# Mutating a nanobody against a DUF4258 domain-containing protein

The surface covered by this nanobody was mostly helical, with small and hydrophobic residues bordered by charged ones, and extended onto neighboring strands and loops. It belongs to a DUF4258 domain-containing protein from Planctomycetota.

Target: MATRDEVVGFLSLFKGCLMLERYDVRDREKNRQALIDLDIAPQERREVLLGLEPEDYVAGPKPDDTDHTKDVWEFGTSLEGTEVYVKLRVVKDPNKSTVYRALVWSFHPAEYPMDYPLRGGGS

Starting nanobody: QVQLVETGGGLVQAGGSLRLSCAASGRTFSFFDMAWFRQAPGTEREFVALIDPFDVTNYADSVKGRFVISRDNDKNMAYLQMNSLKSEDTAIYYCGATYFLLGKILRKPSDYKYWGQGTQVTVSS

Predicted starting complex, target first:
């Protein structure tokens, strides 16, 4: 489980990647279907991601369920009453350490309830 | 949780060069702004240089063109190359680290959460 400061640091780096247009959304059916189910365009997804706060943190860094060599960060947010599950990575370009990319591993309606360990720690 | 250790200080003649190194522990180095500050006796810590996770740098006016900050994320290291040293550069140099904040330039000592113990740089004439 990450500290609040670690979550702030991760989100700042992730959002930096989004602002520089250095990001990809993993090409998978659940991510594609989510835009339809949530009735949003890809640009709206970007704005939702830019709006993530430390209180939206769920878990991580932790090994991804499908590739245990890759750490993921999990968040949840609310979009018009629907809880949305978000799974993110920030990776370095293997050729140059100064190029970071954000990877949106999952962005879709939550399939299970999520816990938000940083909520209730206002301020 | 995060430890910072400075090395590379010493005695050098005016006009000379030194390279300071800062080794960081932990898994979050790539998230940090890394900075150097310095403190002469009877003064407050003064900003010298910073480098963010995207290699964007910022320098105090007094060192621009003489000092170069860099980082190596694979080794968890930050560096300060100090050239054309002057007697007024004499100070304890501290490495600082804090989490990067998008859109912020973190130049104050109070911005930094983690600190090393410092390394003495003495410039003789």
């Amino acid at each position: 489980m990450a500290t609040r400061d670690e979550v702030v640091g991760f989100l700042s780096l992730f959002k930096g990647c989004l602002m520089l247009e250095r990001y990809d959304v993993r090409d998978r059916e659940k991510n594609r279907q989510a835009l339809i189910d949530l009735d949003i365009a890809p640009q709206e997804r970007r704005e939702v991601l830019l709006g993530l706060e430390p209180e939206d943190y769920v878990a991580g860094p932790k090994p991804d369920d499908t590739d245990h060599t890759k750490d993921v960060w999990e968040f949840g947010t609310s979009l018009e009453g629907t809880e949305v599950y978000v799974k993110l990575r920030v990776v370095k370009d293997p050729n140059k350490s100064t190029v970071y990319r954000a990877l949106v591993w999952s962005f879709h309606p939550a399939e299970y309830p999520m816990d938000y360990p940083l909520r209730g720690g206002g301020s | 949780q995060v430890q910072l250790v400075e090395t590379g200080g010493g005695l050098v003649q005016a006009g000379g060069s030194l390279r300071l190194s800062c080794a960081a522990s932990g898994r979050t180095f790539s998230f940090f702004d890394m900075a150097w500050f310095r403190q002469a006796p009877g003064t407050e810590r003064e900003f010298v240089a910073l480098i963010d996770p995207f290699d964007v740098t910022n320098y105090a006016d007094s060192v621009k063109g003489r000092f170069v900050i860099s980082r190596d994320n694979d080794k968890n290291m930050a560096y300060l190359q100090m050239n054309s040293l002057k007697s007024e550069d004499t100070a304890i140099y501290y490495c600082g680290a804090t989490y990067f904040l998008l859109g912020k330039i973190l130049r104050k000592p109070s911005d930094y959460k983690y600190w090393g113990q410092g390394t003495q740089v003495t410039v003789s004439s």

All structures and binding effects here were predicted by computation, with no experimental measurements. Numbering is sequential along each chain and follows no antibody scheme.

## Mutant 1: P53F, F54I, Y99R

The binder's CDR2 residues Pro53 and Phe54 both lay against target Leu13, with Phe54 also covering Gly16, Cys17 and Leu20. In CDR3, Tyr99 rested on target Asp5, Glu6 and Gly9. Versus the starting design, the mutant was predicted to bind far worse. It had no reliable pose, and the loss could not be assigned to any one mutation.

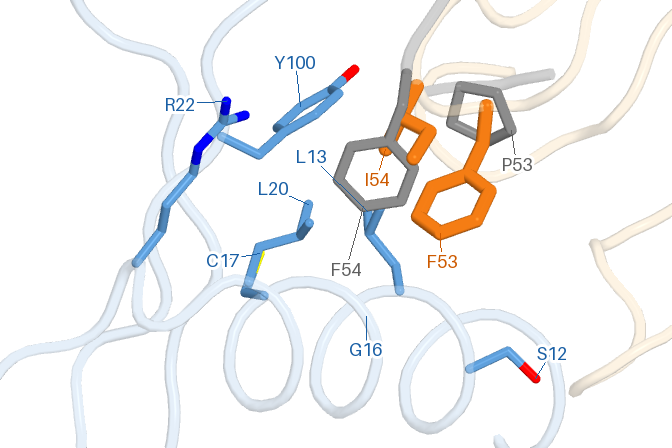
F54I and P53F laid onto the earlier pose near target Leu13 and Leu20, with old side chains gray, new ones orange and target residues blue. These views use one predicted model apiece and draw its polar contacts as dashes; the text goes by what most predictions agree on, which may be fewer bonds.

## Mutant 2: F31Y

Phe31, in the binder's CDR1, sat against target Gly9, Phe10, Leu13 and Trp73. Modeling suggested that the binder lost affinity upon F31Y. Its placement became uncertain, perhaps because the added hydroxyl was costly to bury in this hydrophobic patch.

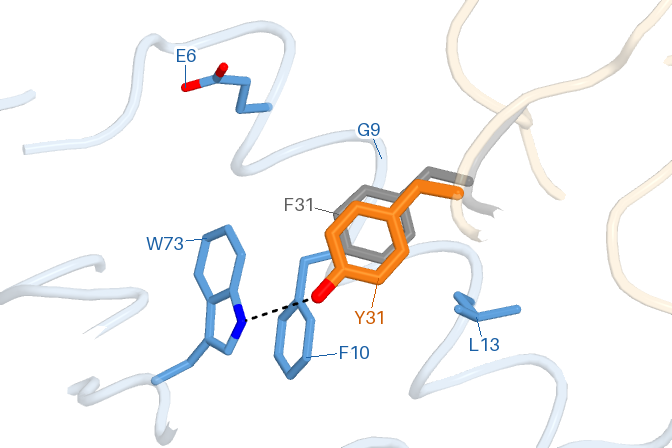
F31Y beside target Gly9, Phe10, Leu13 and Trp73.

## Mutant 3: F31V, F100D

Binder Phe31 was changed along with Phe100, which leaned on target Ser12 and hydrogen-bonded to it through the backbone. The predicted result was a large setback. No dependable pose emerged; both mutations removed nonpolar surface, and either could have been responsible.

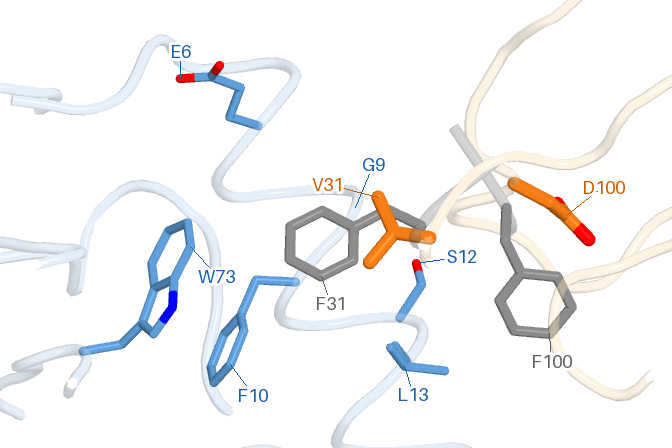
F31V and F100D laid onto the earlier pose near target Phe10, Ser12 and Leu13.

## Mutant 4: L101I, K108R

In the binder's CDR3, Leu101 grazed target Val8 and Ser12, while Lys108 made no lasting contact. Relative to the starting design, computed affinity was neither appreciably raised nor lowered. Ile101 just brushed Ser12 and Arg108 stayed unengaged, as one might expect of conservative changes at the periphery. Neither was kept.

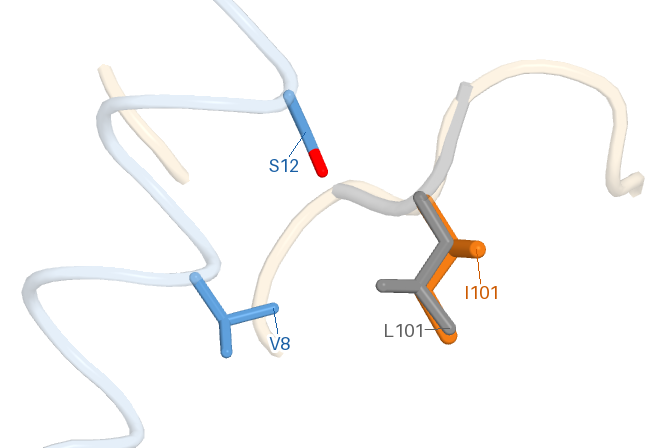
L101I beside target Val8 and Ser12.

## Mutant 5: Y99H, F100G

Binder Tyr99 and Phe100 lay along the target helix from Asp5 to Ser12. Versus the starting design, this mutant was expected to bind much worse. It could not be placed with confidence. Glycine can still form a backbone hydrogen bond, but it offers no side chain and may have loosened the loop; the histidine's share was unknown.

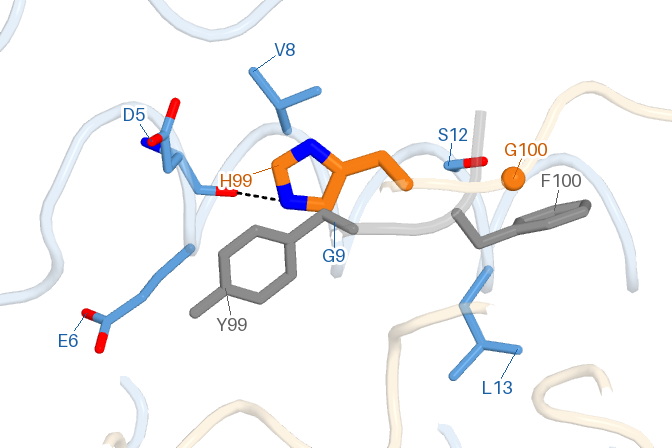
Y99H and F100G beside target Asp5, Glu6, Gly9 and Ser12.

## Mutant 6: Y99G, F100I

These mutations replaced the same binder rings, over target Asp5, Glu6, Gly9 and Ser12. Modeling suggested a large loss of affinity. Again there was no trustworthy pose, hinting that at least one of the rings mattered.

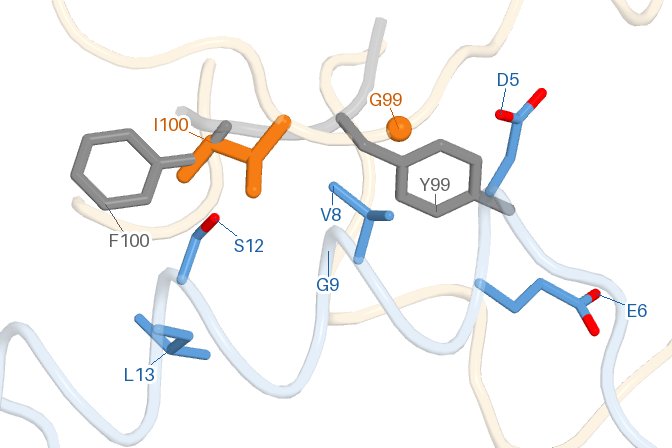
F100I and Y99G beside target Asp5, Glu6, Gly9 and Ser12.

## Mutant 7: F31I

Isoleucine replaced binder Phe31 on the patch formed by target Gly9, Phe10, Leu13 and Trp73. In the prediction, this was an essentially neutral change. Ile31 met Glu6, Gly9 and Phe10, and binder Leu102 picked up Ser12. Meanwhile, binder Arg27 let go of Glu6 and Pro61, and Tyr99 left Gly9. Position 31 apparently did not require a ring, but the mutation was not carried forward.

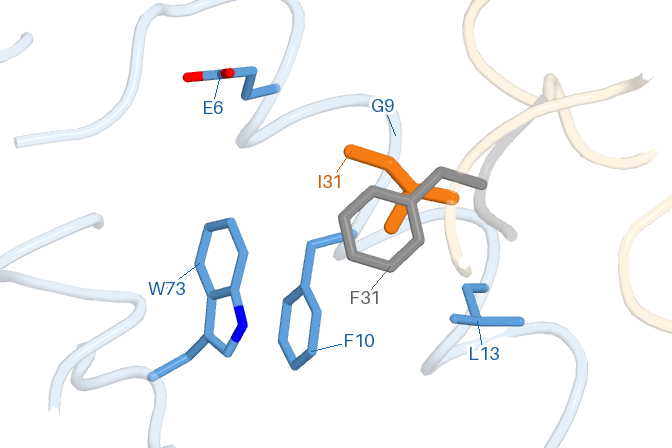
F31I beside target Glu6, Gly9, Phe10, Leu13 and Trp73.

## Mutant 8: F54I, F100W

Binder Phe54 covered target Leu13, Gly16, Cys17 and Leu20, and Phe100 lay on Ser12. Relative to the starting design, predicted affinity was greatly lowered. No convincing pose was found. Isoleucine may have covered the surface around Gly16 poorly, or tryptophan may have been too bulky near Ser12.

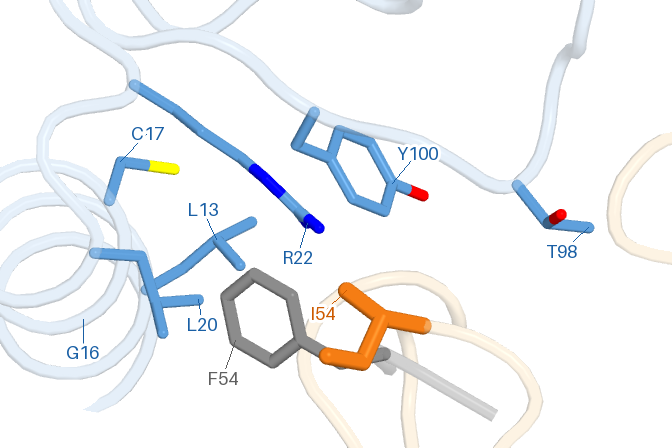
F54I beside target Leu13, Gly16, Cys17 and Leu20.

## Mutant 9: S30D, F31L, P109V

Binder Ser30 touched target Tyr100, Phe31 occupied the Phe10 and Leu13 patch, and Pro109 had no steady partner. Versus the starting design, the mutant was predicted to bind far better, and it became the best design so far.

Asp30 formed a salt bridge with target Lys92 and a hydrogen bond to Tyr100. Leu31 settled on Gly9 and Leu13, while Val109 remained unengaged. Binder Arg27 left Glu6 and Pro61 to pair with target Asp71. In the framework, Arg71 met target Thr98 and Asn73 gained a backbone hydrogen bond to Lys92. The new polar network was a plausible explanation, although no mutation was tested alone.

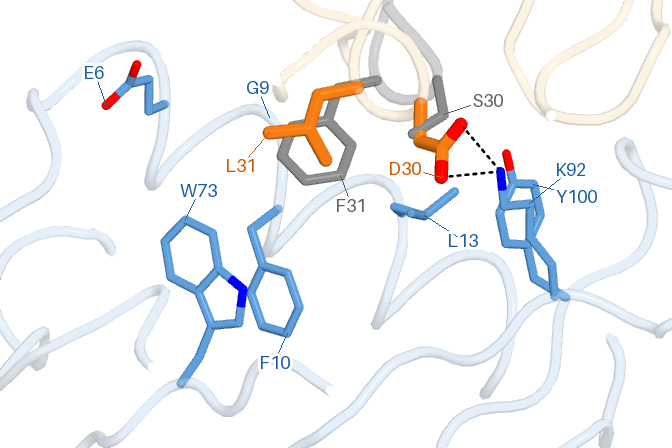
F31L and S30D beside target Gly9, Leu13, Lys92 and Tyr100.

## Mutant 10: F54W

Binder Phe54 now touched target Tyr100 as well as Leu13, Gly16, Cys17 and Leu20. Modeling suggested that the binder lost much of its affinity upon F54W. The pose became unreliable, possibly because the larger indole did not fit a space suited to phenylalanine.

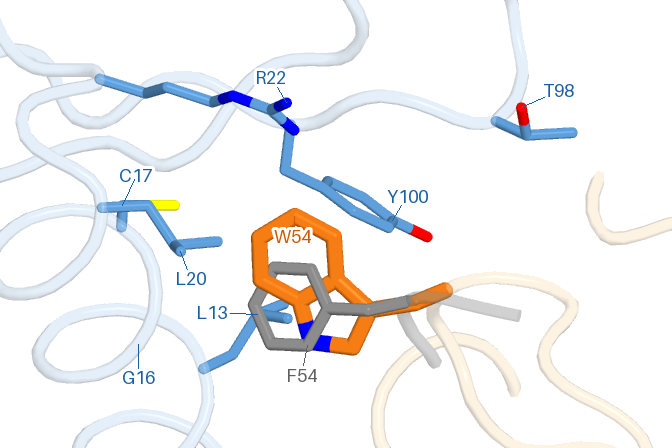
F54W beside target Leu13, Gly16, Cys17, Leu20 and Tyr100.

## Mutant 11: T28F

Thr28, in the binder's CDR1, rested against target Glu6. The computed result was an improvement, making this the best design so far. Phe28 kept that contact and also reached target Pro61 and Trp73. The ring probably helped by burying nonpolar surface beyond threonine's reach.

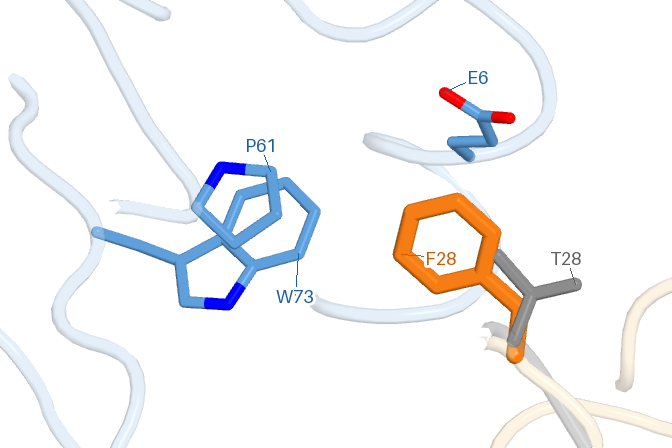
T28F beside target Glu6, Pro61 and Trp73.

## Mutant 12: L31A

In the current design, binder Leu31 contacted target Gly9, Phe10 and Leu13. Relative to the best design so far, L31A sharply lowered the modeled affinity. Ala31 reached only Gly9. Binder Arg27 switched from Asp71 back to Glu6, Asp30 lost its hydrogen bond to target Tyr100, and Phe100 came off Leu13. Leucine's bulk seemed both to fill the patch and to position its neighbors.

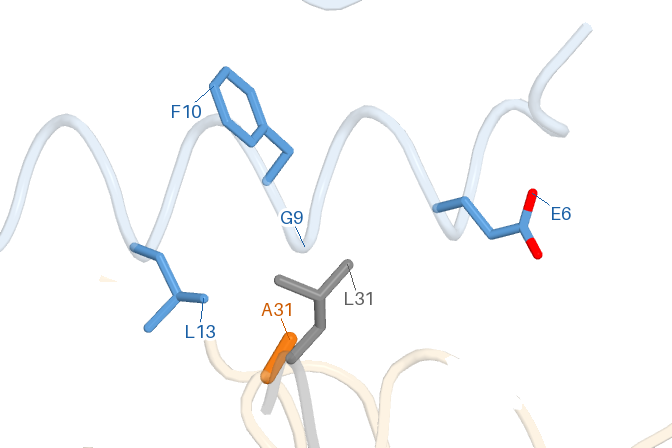
L31A beside target Gly9, Phe10 and Leu13.

## Mutant 13: F28K, L31Q

Binder Phe28 lay on target Glu6, Pro61 and Trp73, and Leu31 on Gly9, Phe10 and Leu13. Versus the best design so far, the mutant was expected to bind far worse. It had no credible pose. Polar groups probably suited these largely nonpolar sites poorly, even with Glu6 available to the lysine.

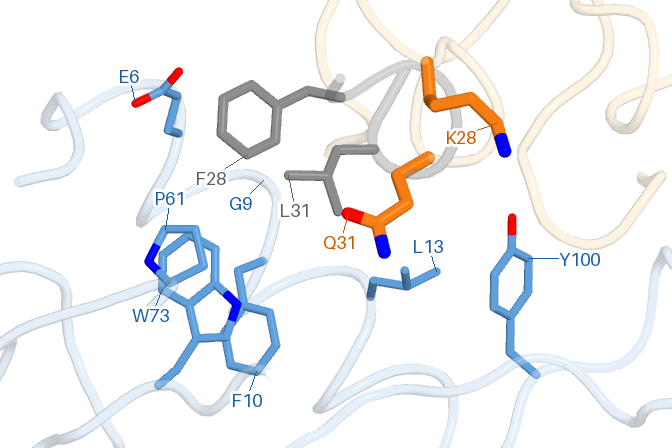
L31Q and F28K beside target Glu6, Phe10, Leu13, Pro61 and Trp73.

## Mutant 14: F28I, P53K, L101M

Binder Phe28 covered target Glu6, Pro61 and Trp73, Pro53 touched Leu13, and Leu101 skimmed Val8 and Ser12. Modeling suggested a steep drop in affinity, and no pose could be trusted. A charge beside Leu13 was one suspect, but losing the ring at 28 or proline's rigidity could also have mattered.

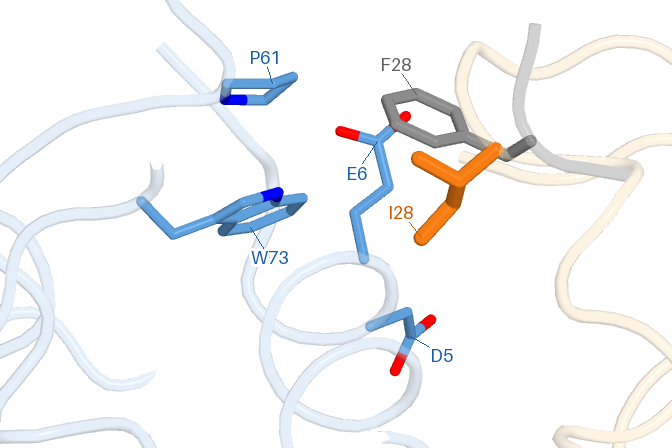
F28I beside target Glu6, Pro61 and Trp73.

## Mutant 15: D30Y, Y99K

Binder Asp30 engaged target Lys92 and Tyr100, while Tyr99 rested on Asp5, Glu6 and Gly9. The predicted outcome was a setback.

Lys99 formed a salt bridge with Asp5 and touched Val8, but Tyr30 met Leu13 instead of Lys92 and Tyr100. Binder Leu31 shifted toward Glu6 and Trp73, and both it and Pro53 lost Leu13. Binder Asp55 gained a hydrogen bond to target Thr98, while Asn73 lost its backbone bond to Lys92. The new interactions apparently did not repay those surrendered.

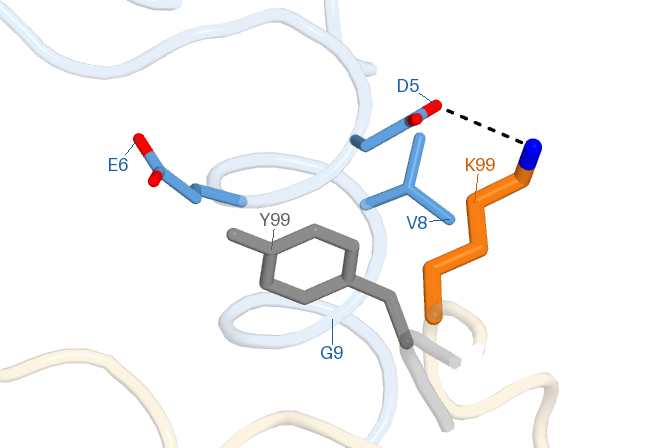
Y99K beside target Asp5, Glu6, Val8 and Gly9.

## Mutant 16: D55G, L101I

Asp55, in the binder's CDR2, lay against target Thr98, and Leu101 lightly touched Val8 and Ser12. Relative to the best design so far, predicted affinity was raised, and both mutations were kept. Gly55 only brushed Thr98, Ile101 made the same faint contacts as leucine, and Tyr99 left Gly9, so the contacts did not explain the gain. L101I had been part of a neutral pair in mutant 4, which tentatively pointed to glycine easing the CDR2 turn.

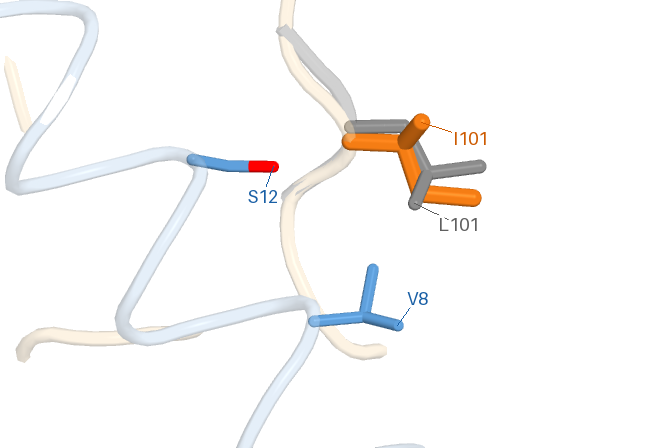
L101I beside target Val8 and Ser12.

## The resulting design and what the target favors

Mutant 16 was the best overall, carrying T28F, S30D, F31L, D55G, L101I and P109V. It had a confidently modeled interface and was predicted to bind far better than the starting nanobody.

Final nanobody: QVQLVETGGGLVQAGGSLRLSCAASGRFFDLFDMAWFRQAPGTEREFVALIDPFGVTNYADSVKGRFVISRDNDKNMAYLQMNSLKSEDTAIYYCGATYFILGKILRKVSDYKYWGQGTQVTVSS

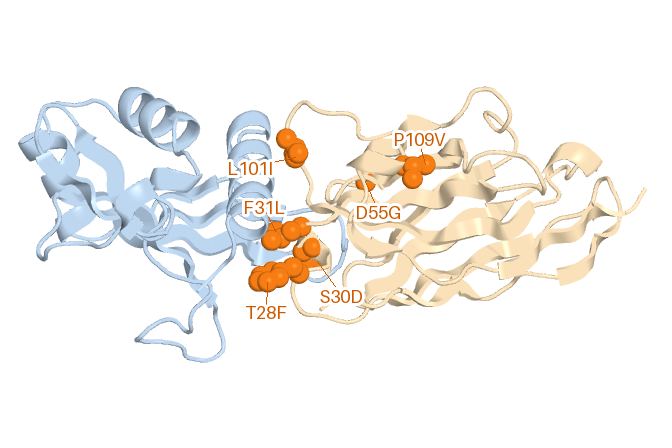
The final complex, with the target pale blue, the binder pale orange and side chains that differ from the start as orange spheres.

The predictions favored close nonpolar packing on the target's helical face. Binder position 31 suited a sizeable aliphatic residue, leucine in the best design, against Gly9, Phe10 and Leu13. Phenylalanine suited position 28, over Pro61 and Trp73, and position 54, over Leu13, Gly16 and Leu20. Binder Pro53, Tyr99 and Phe100 also seemed worth keeping, although they were only ever changed in combination. Leu102 extended the interface to target Lys15 and Met19.

Around that core, the favored design matched charges: binder Asp30 and Asp74 with target Lys92, Arg27 with target Asp71, and Lys113 with target Asp5. Binder Asp30 and Asn73 also hydrogen-bonded to target Tyr100. Peripheral positions 101 and 108 tolerated conservative changes.

The predictions argued against alanine or tyrosine at 31 and tryptophan at 54. Less directly, they discouraged putting polar groups on the hydrophobic patches, removing the rings at 99 and 100, or giving up the acid at 30.